# Tuning a minibinder against a bacterial peptidase A2 domain protein

The target is a bacterial peptidase A2 domain-containing protein, possibly just one domain of it. The binder is a 66-residue minibinder. Nothing here is measured: all structures and effects on binding are computed predictions.

Target sequence: MSKYDVNNFYIPAPITHVTLTNDKTGVMWSNVPVLIDTGSDVTLIPSKVIERLQLAIDNTTQYELTGFDEKTSLAHFVNLTLIFEGYTFRGQFLLVDQDMGILGRNVLNRLKLTFDGPNLQWFVAK

Starting binder: MIEVKPATSEDGEKYYYISIFDEDPDEPGRAYPYEVEEGMTQEDALEEFLEERGDEVDEEYEVVFH

Computed backbone of the complex, before any changes:
């Protein structure tokens, strides 16, 4: 069972942490904060992890991100392995210039997640 | 398939990550960390994994060491 973040959001949110690894070097960074967000198609990784993971950015393809507030930004790809709740997801992930990332449906749709709002808890069902 | 991969954390701690993947590509893989201790090889980590979780893999498995 994992708890919602009750301190940093006006309405508590399911914030978690993932491990990111560079498959070529074996360097990893644990405790990367992300919001579990079923409203997002894609998973976004804080861009500050690029230096720490020694990642190569794919500058040939950009993705336009549109927030609910209608603001847009451009995002680049990185290839890495993401570990969430013991599950591993290898592939392309987008970068965002924010301190916290977004765990989107390209990850969430492969898992059985339960959100227990009254208890401010969530978990991955087996 | 089983992959055994060395990894180094942000704090410099060494691990062997053992990942198992289903034949169904829609099923996500599972990853199991094994902290590297003195003299411990990738094969040692795999042996420990199989002792603890051998029922989670098919009887005929492929292993890739990285």

The site consists mostly of strands and loops. One stretch of the target runs from T21 to S30 and includes M28, another runs from I83 to R90, and helical N109 and R110 complete the surface.

The binder's first strand pairs with the backbone of target G26 and M28, and its third with that of target G86 and T88. Its second strand lays aromatic side chains against the target. Each mutant is compared with the parent sequence, meaning the best design so far.

## G29Y/A31S

Against the target, G29Y/A31S makes for a far worse predicted binder. In the parent sequence, G29 and A31 pair with the backbone of target T88 and G86, whereas the mutant cannot be placed reliably. A tyrosine replacing glycine may crowd the paired strands, though the swaps are not tested separately. Both are dropped.

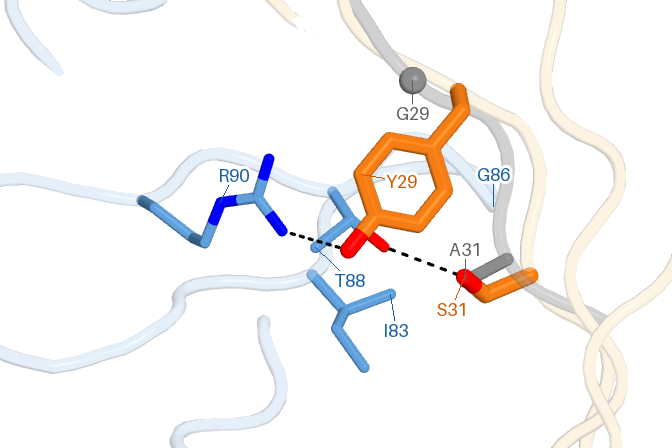
G29Y/A31S near target I83, G86, T88 and R90, with old side chains gray, new ones orange and target residues blue. Only one of the repeated predictions is pictured each time, with dashes for its possible hydrogen bonds; the text follows the consensus of the predictions, so the two can differ.

## R30T/E48A

The R30T/E48A mutant is expected to bind far more weakly than the parent sequence and is discarded. Binder R30 rests against target Y87 and hydrogen-bonds to the G86 backbone, while binder E48, in the helix, makes no lasting contact. The mutant has no dependable bound structure, but shortening residue 30 seems the likelier cause.

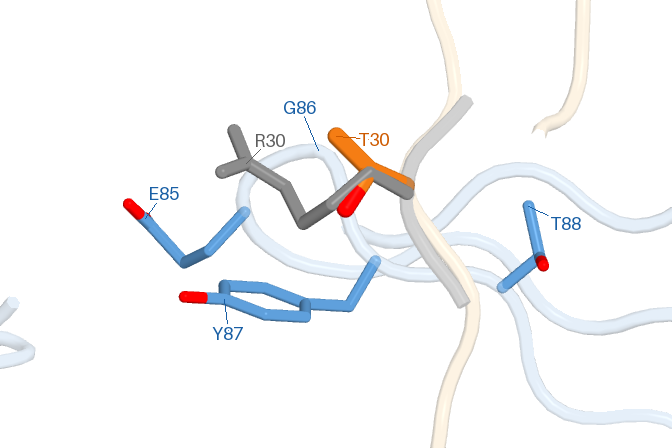
R30T beside target E85, G86, Y87 and T88.

## P6G/Y15E

P6G/Y15E shifts predicted binding sharply for the worse and is not kept. Binder P6 only grazes target G26, while binder Y15 covers target M28. How the mutant sits is uncertain. Glycine may loosen the first strand, and a charged glutamate is probably a poor cover for methionine.

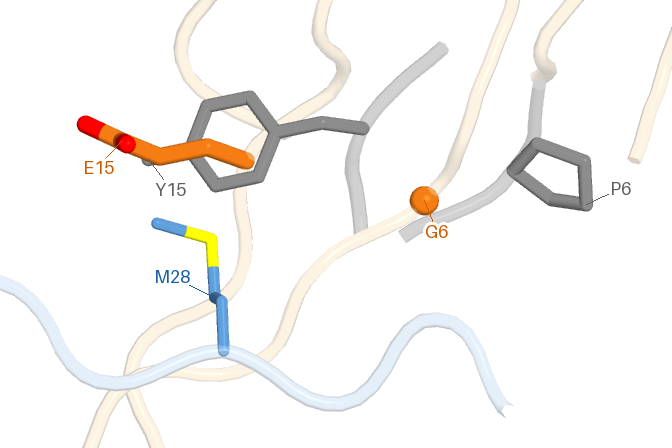
Y15E and P6G with target M28.

## K5R/D26T

The K5R/D26T mutant is predicted to bind more tightly and becomes the parent sequence. On the first strand, K5 forms a salt bridge with target D23. R5 instead lies against that residue and hydrogen-bonds to its backbone, while staying near the like-charged target R90. Binder loop residue 26 keeps its backbone hydrogen bond to target R110. Arginine's broader set of donors may explain the gain, but neither swap is isolated.

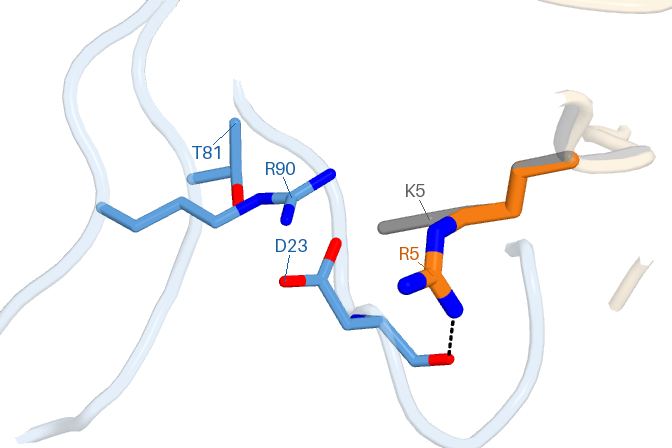
K5R among target D23, T81 and R90.

## A7M

With A7M, predicted affinity rises above that of the parent sequence, and the swap is kept. The first-strand alanine hardly reaches target G26 and M28, whereas methionine settles against target T21, D23 and G26. Its long, flexible side chain probably fills space that alanine leaves open.

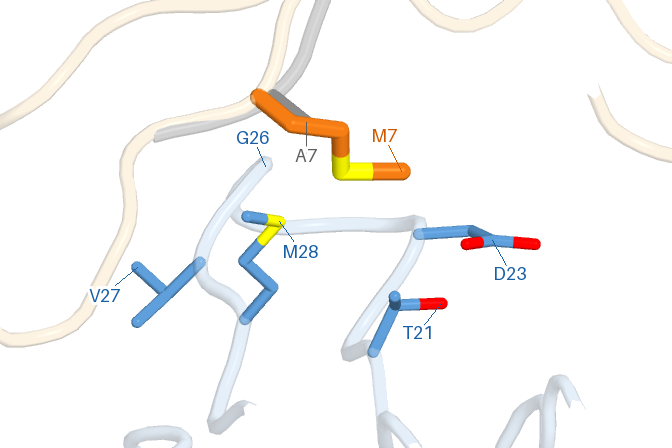
A7M against target T21, D23, G26, V27 and M28.

## S9D/S19T/T26Y

Edited by S9D/S19T/T26Y, the binder is expected to bind more strongly, and all three swaps carry forward. Y26 retains the backbone hydrogen bond to target R110, leans against that residue and hydrogen-bonds to the target N109 backbone. Binder D9 contacts target M28 as serine did, and binder T19 newly brushes target T88 and R90.

In exchange, binder F21 loses contact with target T88, and binder E27 and P28 lose theirs with target R110. An aromatic ring suits an arginine neighbor, so Y26 is a plausible contributor, although the credit belongs to the set.

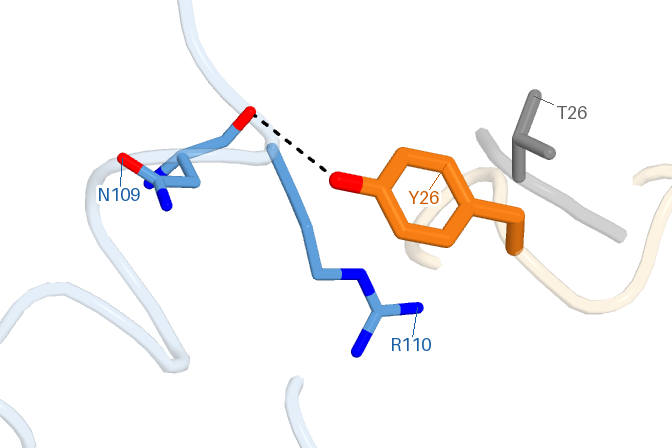
T26Y beside target N109 and R110.

## M7A/Y26D/V63Y

M7A/Y26D/V63Y makes for a much poorer binder in the prediction and is dropped. A7 gives up methionine's packing on target T21, D23, G26 and M28, leaving only glancing contact. Binder D26 keeps just the backbone bond to target R110. Binder residue 63 stays clear of the target, so the loss probably comes from shrinking the two interface side chains.

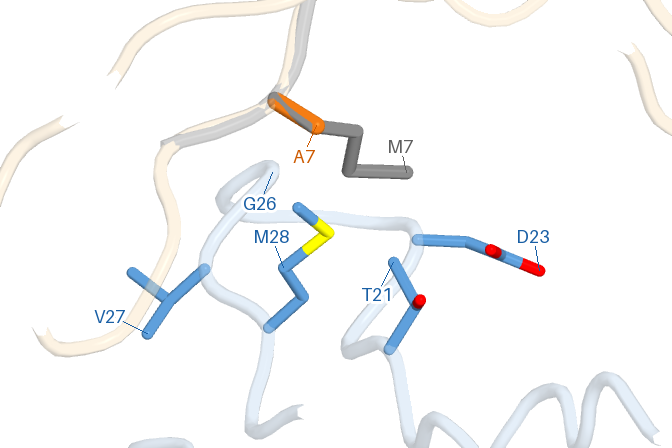
M7A near target T21, D23, G26, V27 and M28.

## M7F/Y26E/G29Q

The M7F/Y26E/G29Q mutant is expected to show far weaker binding, so the parent sequence stands. F7 reaches the same target residues as methionine, but E26 scarcely meets target R110 and loses tyrosine's hydrogen bonds. Q29 still pairs with target T88, while nearby binder A31 comes off target I83. The changes at 26 and 29 look most responsible, though F7 is not cleared.

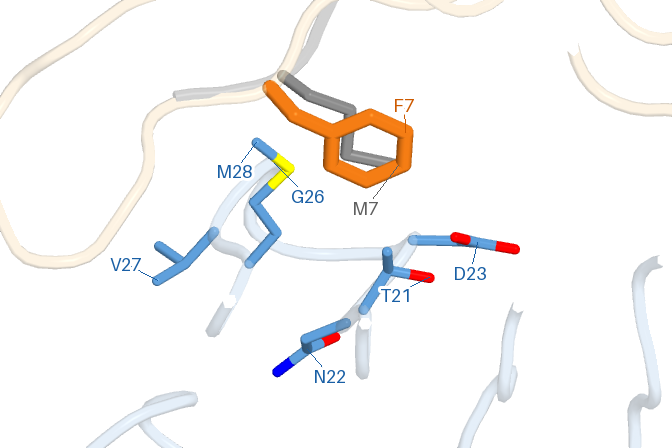
M7F against target T21, N22, D23, G26, V27 and M28.

## Y15N/A31D

Placed in the parent sequence, Y15N/A31D greatly weakens modelled binding and is rejected. N15 no longer reaches target M28. D31 keeps its strand pairing and adds hydrogen bonds to target T88, but leaves target I83. Binder R5 also loses contacts with target D23, and binder E10 its backbone bond to target M28. The new polar bonds apparently cannot repay these losses.

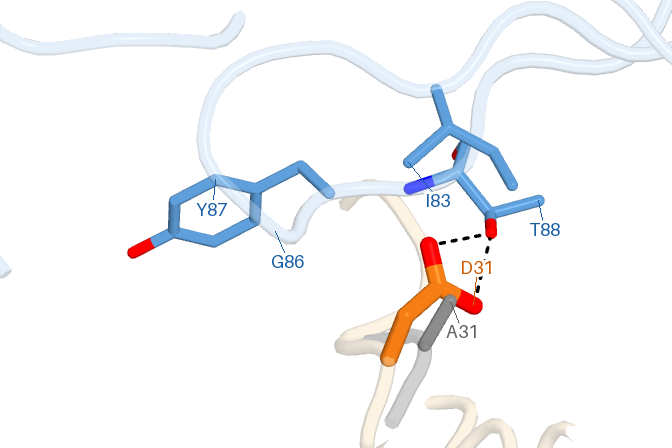
A31D beside target I83, G86, Y87 and T88.

## E3F/R5P/M7I

The E3F/R5P/M7I mutant is computed to bind far less tightly and is set aside. The swaps remove the salt bridges from binder E3 to target R90 and from binder R5 to target D23, and replace the well-packed M7. No trustworthy bound arrangement emerges. Proline, which lacks a backbone NH, may also disrupt the first strand.

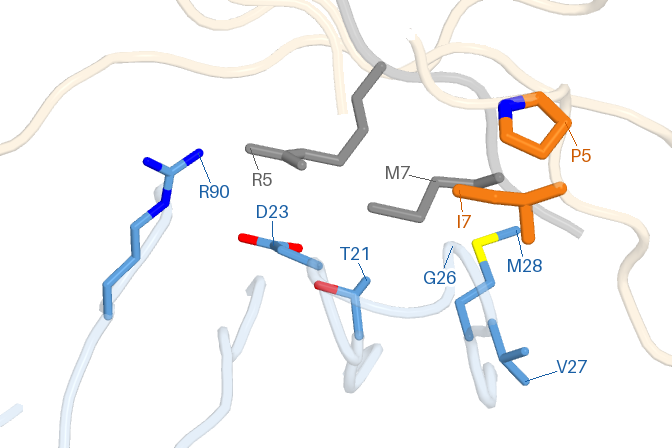
M7I and R5P, laid onto the earlier design's pose, with target T21, D23, G26, V27, M28 and R90.

## A31H

With A31H, predicted affinity sinks below that of the parent sequence, which keeps its alanine. Histidine preserves the contact with target I83 and the pairing with target G86, and adds packing on G86. Elsewhere, binder E10 loses its backbone bond to target M28. The local contacts do not explain the decline.

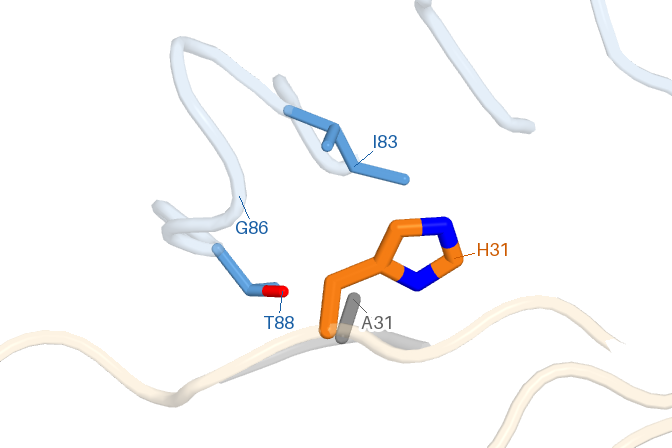
A31H beside target I83, G86 and T88.

## Y17F

With Y17F, the binder is expected to bind about as strongly as before, and the swap is not adopted. Either second-strand ring lies against target M28 and I83, suggesting that the hydroxyl is dispensable. Binder E10 loses its backbone bond to target M28 here too, so that loss need not be costly.

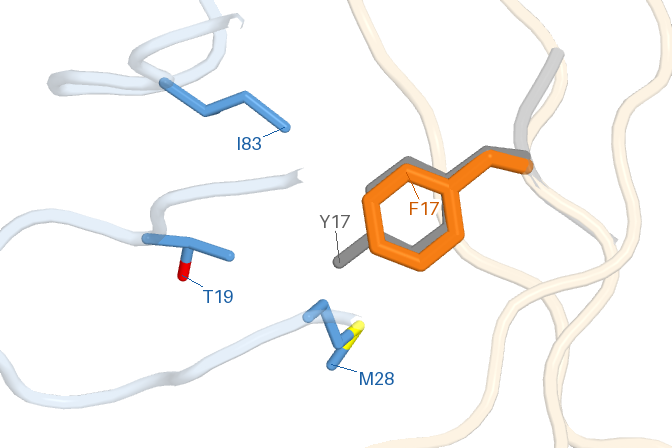
Y17F with target T19, M28 and I83.

## D22G

D22G makes for an essentially unchanged binder in the prediction and is not kept. Neither aspartate nor glycine at this binder loop position holds any contact with the target.

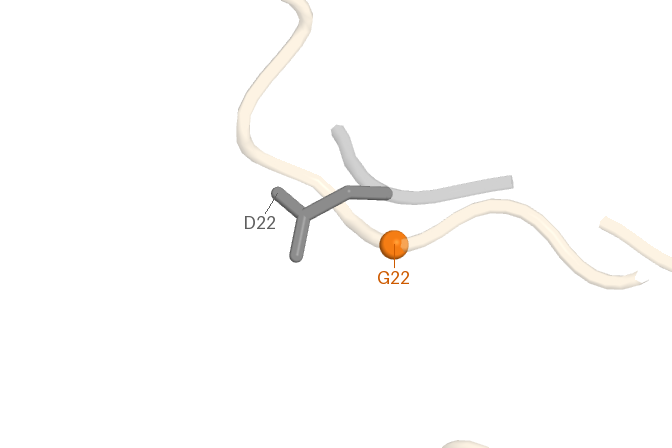
D22G, with no target residue close enough to draw.

## D11N/Y17F/A31H

The D11N/Y17F/A31H mutant is expected to show stronger binding and becomes the parent sequence. F17 stays on target M28 and I83. H31 keeps its strand pairing and now nestles against target G86 and T88 as well as I83. Binder loop residue 11 makes no steady contact before or after, while its neighbor E10 loses contacts with target M28 and W29.

Alone, Y17F is neutral and A31H unfavorable, so the effects appear to depend on context. Removing a negative charge through D11N may help, but that swap is not tested alone.

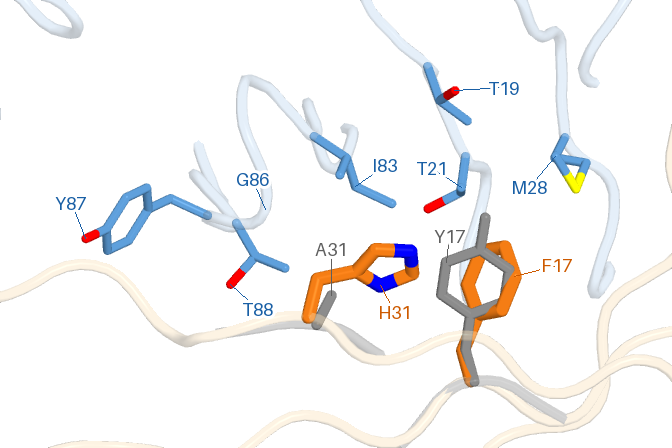
A31H and Y17F with target T19, T21, M28, I83, G86, Y87 and T88.

## P33E

P33E leaves predicted binding about where it was and is not carried forward. This third-strand position engages the target with neither proline nor glutamate, which probably explains its tolerance.

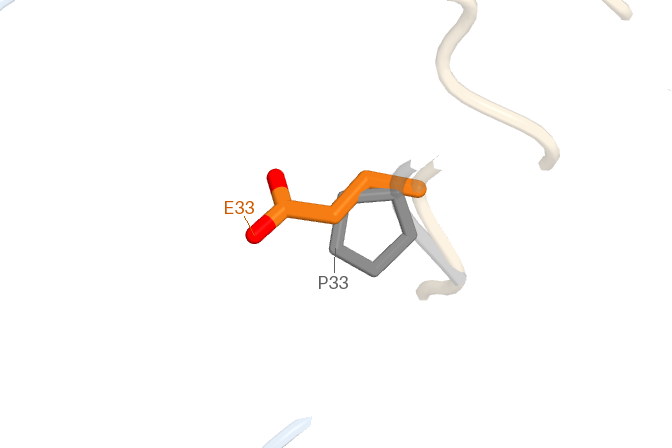
P33E, with no target residue near enough to show.

## E10F/F21Y/R30M

The E10F/F21Y/R30M mutant is predicted to bind far less tightly and is discarded. F10 trades glutamate's hydrogen bonds to target S30 for a backbone bond to target M28 and packing on target R52. Y21 hydrogen-bonds to target R90 where phenylalanine lay against it, and M30 contacts target Y87 as arginine did. Losing the bonds to target S30 or the charge of binder R30 could matter, but the effects cannot be separated.

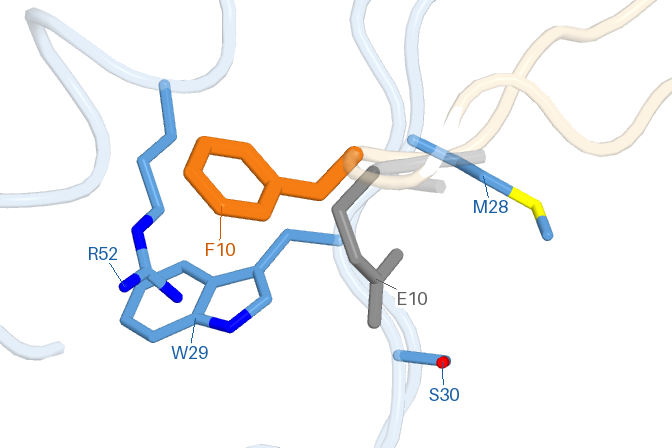
E10F near target M28, W29, S30 and R52.

## D22G in the updated parent sequence

With D22G, predicted affinity again stays about level, and the parent sequence is retained. The loop position still makes no lasting target contact with either residue.

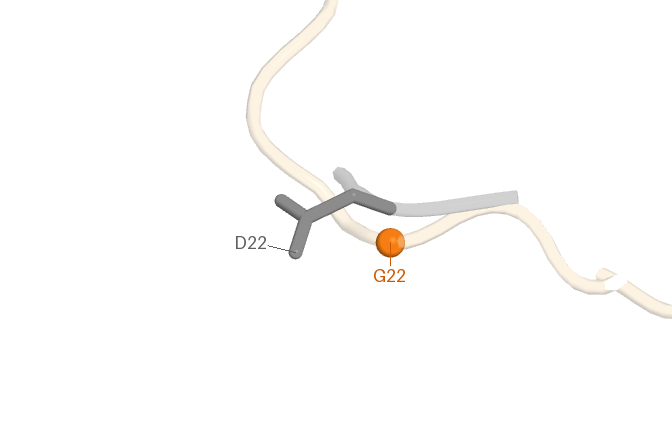
D22G, with no target residue within drawing range.

## The resulting design

The best design carries K5R/A7M/S9D/D11N/Y17F/S19T/D26Y/A31H and is predicted to bind far better than the start.

Final binder: MIEVRPMTDENGEKYYFITIFDEDPYEPGRHYPYEVEEGMTQEDALEEFLEERGDEVDEEYEVVFH

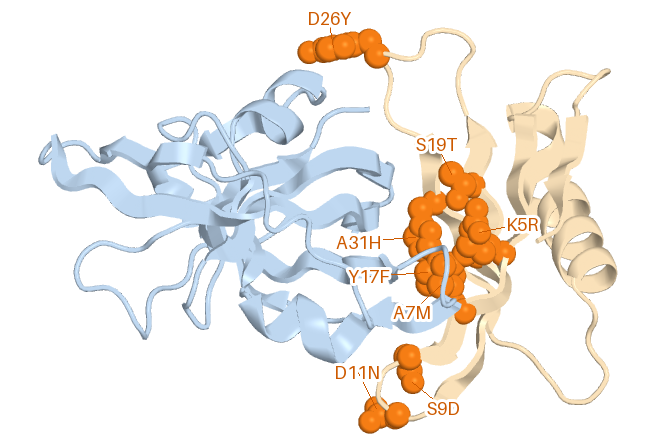
The whole final complex, with the target pale blue, the binder pale orange and side chains that differ from the start as orange spheres.

## What this target wants

The predictions favor backbone pairing along both stretches of the site: binder T8 with target G26 and M28, and binder G29 and H31 with target T88 and G86. Around these, they favor nonpolar cover. Methionine at binder position 7 has the clearest support, and the best design keeps aromatic rings at 15 and 17 over target M28.

At the edges, the favored design places Y26 against target R110, E3 by target R90, R5 by target D23, E10 by target S30 and R30 on target Y87. The evidence for these comes from combined swaps, and binder H31 is favored only together with N11 and F17.

The mutants that fare worst suggest avoiding bulky residues at binder position 29, proline at 5, acidic residues in place of Y26, and smaller polar residues in place of Y15. The swaps tried at binder positions 22 and 33, away from the interface, make little predicted difference.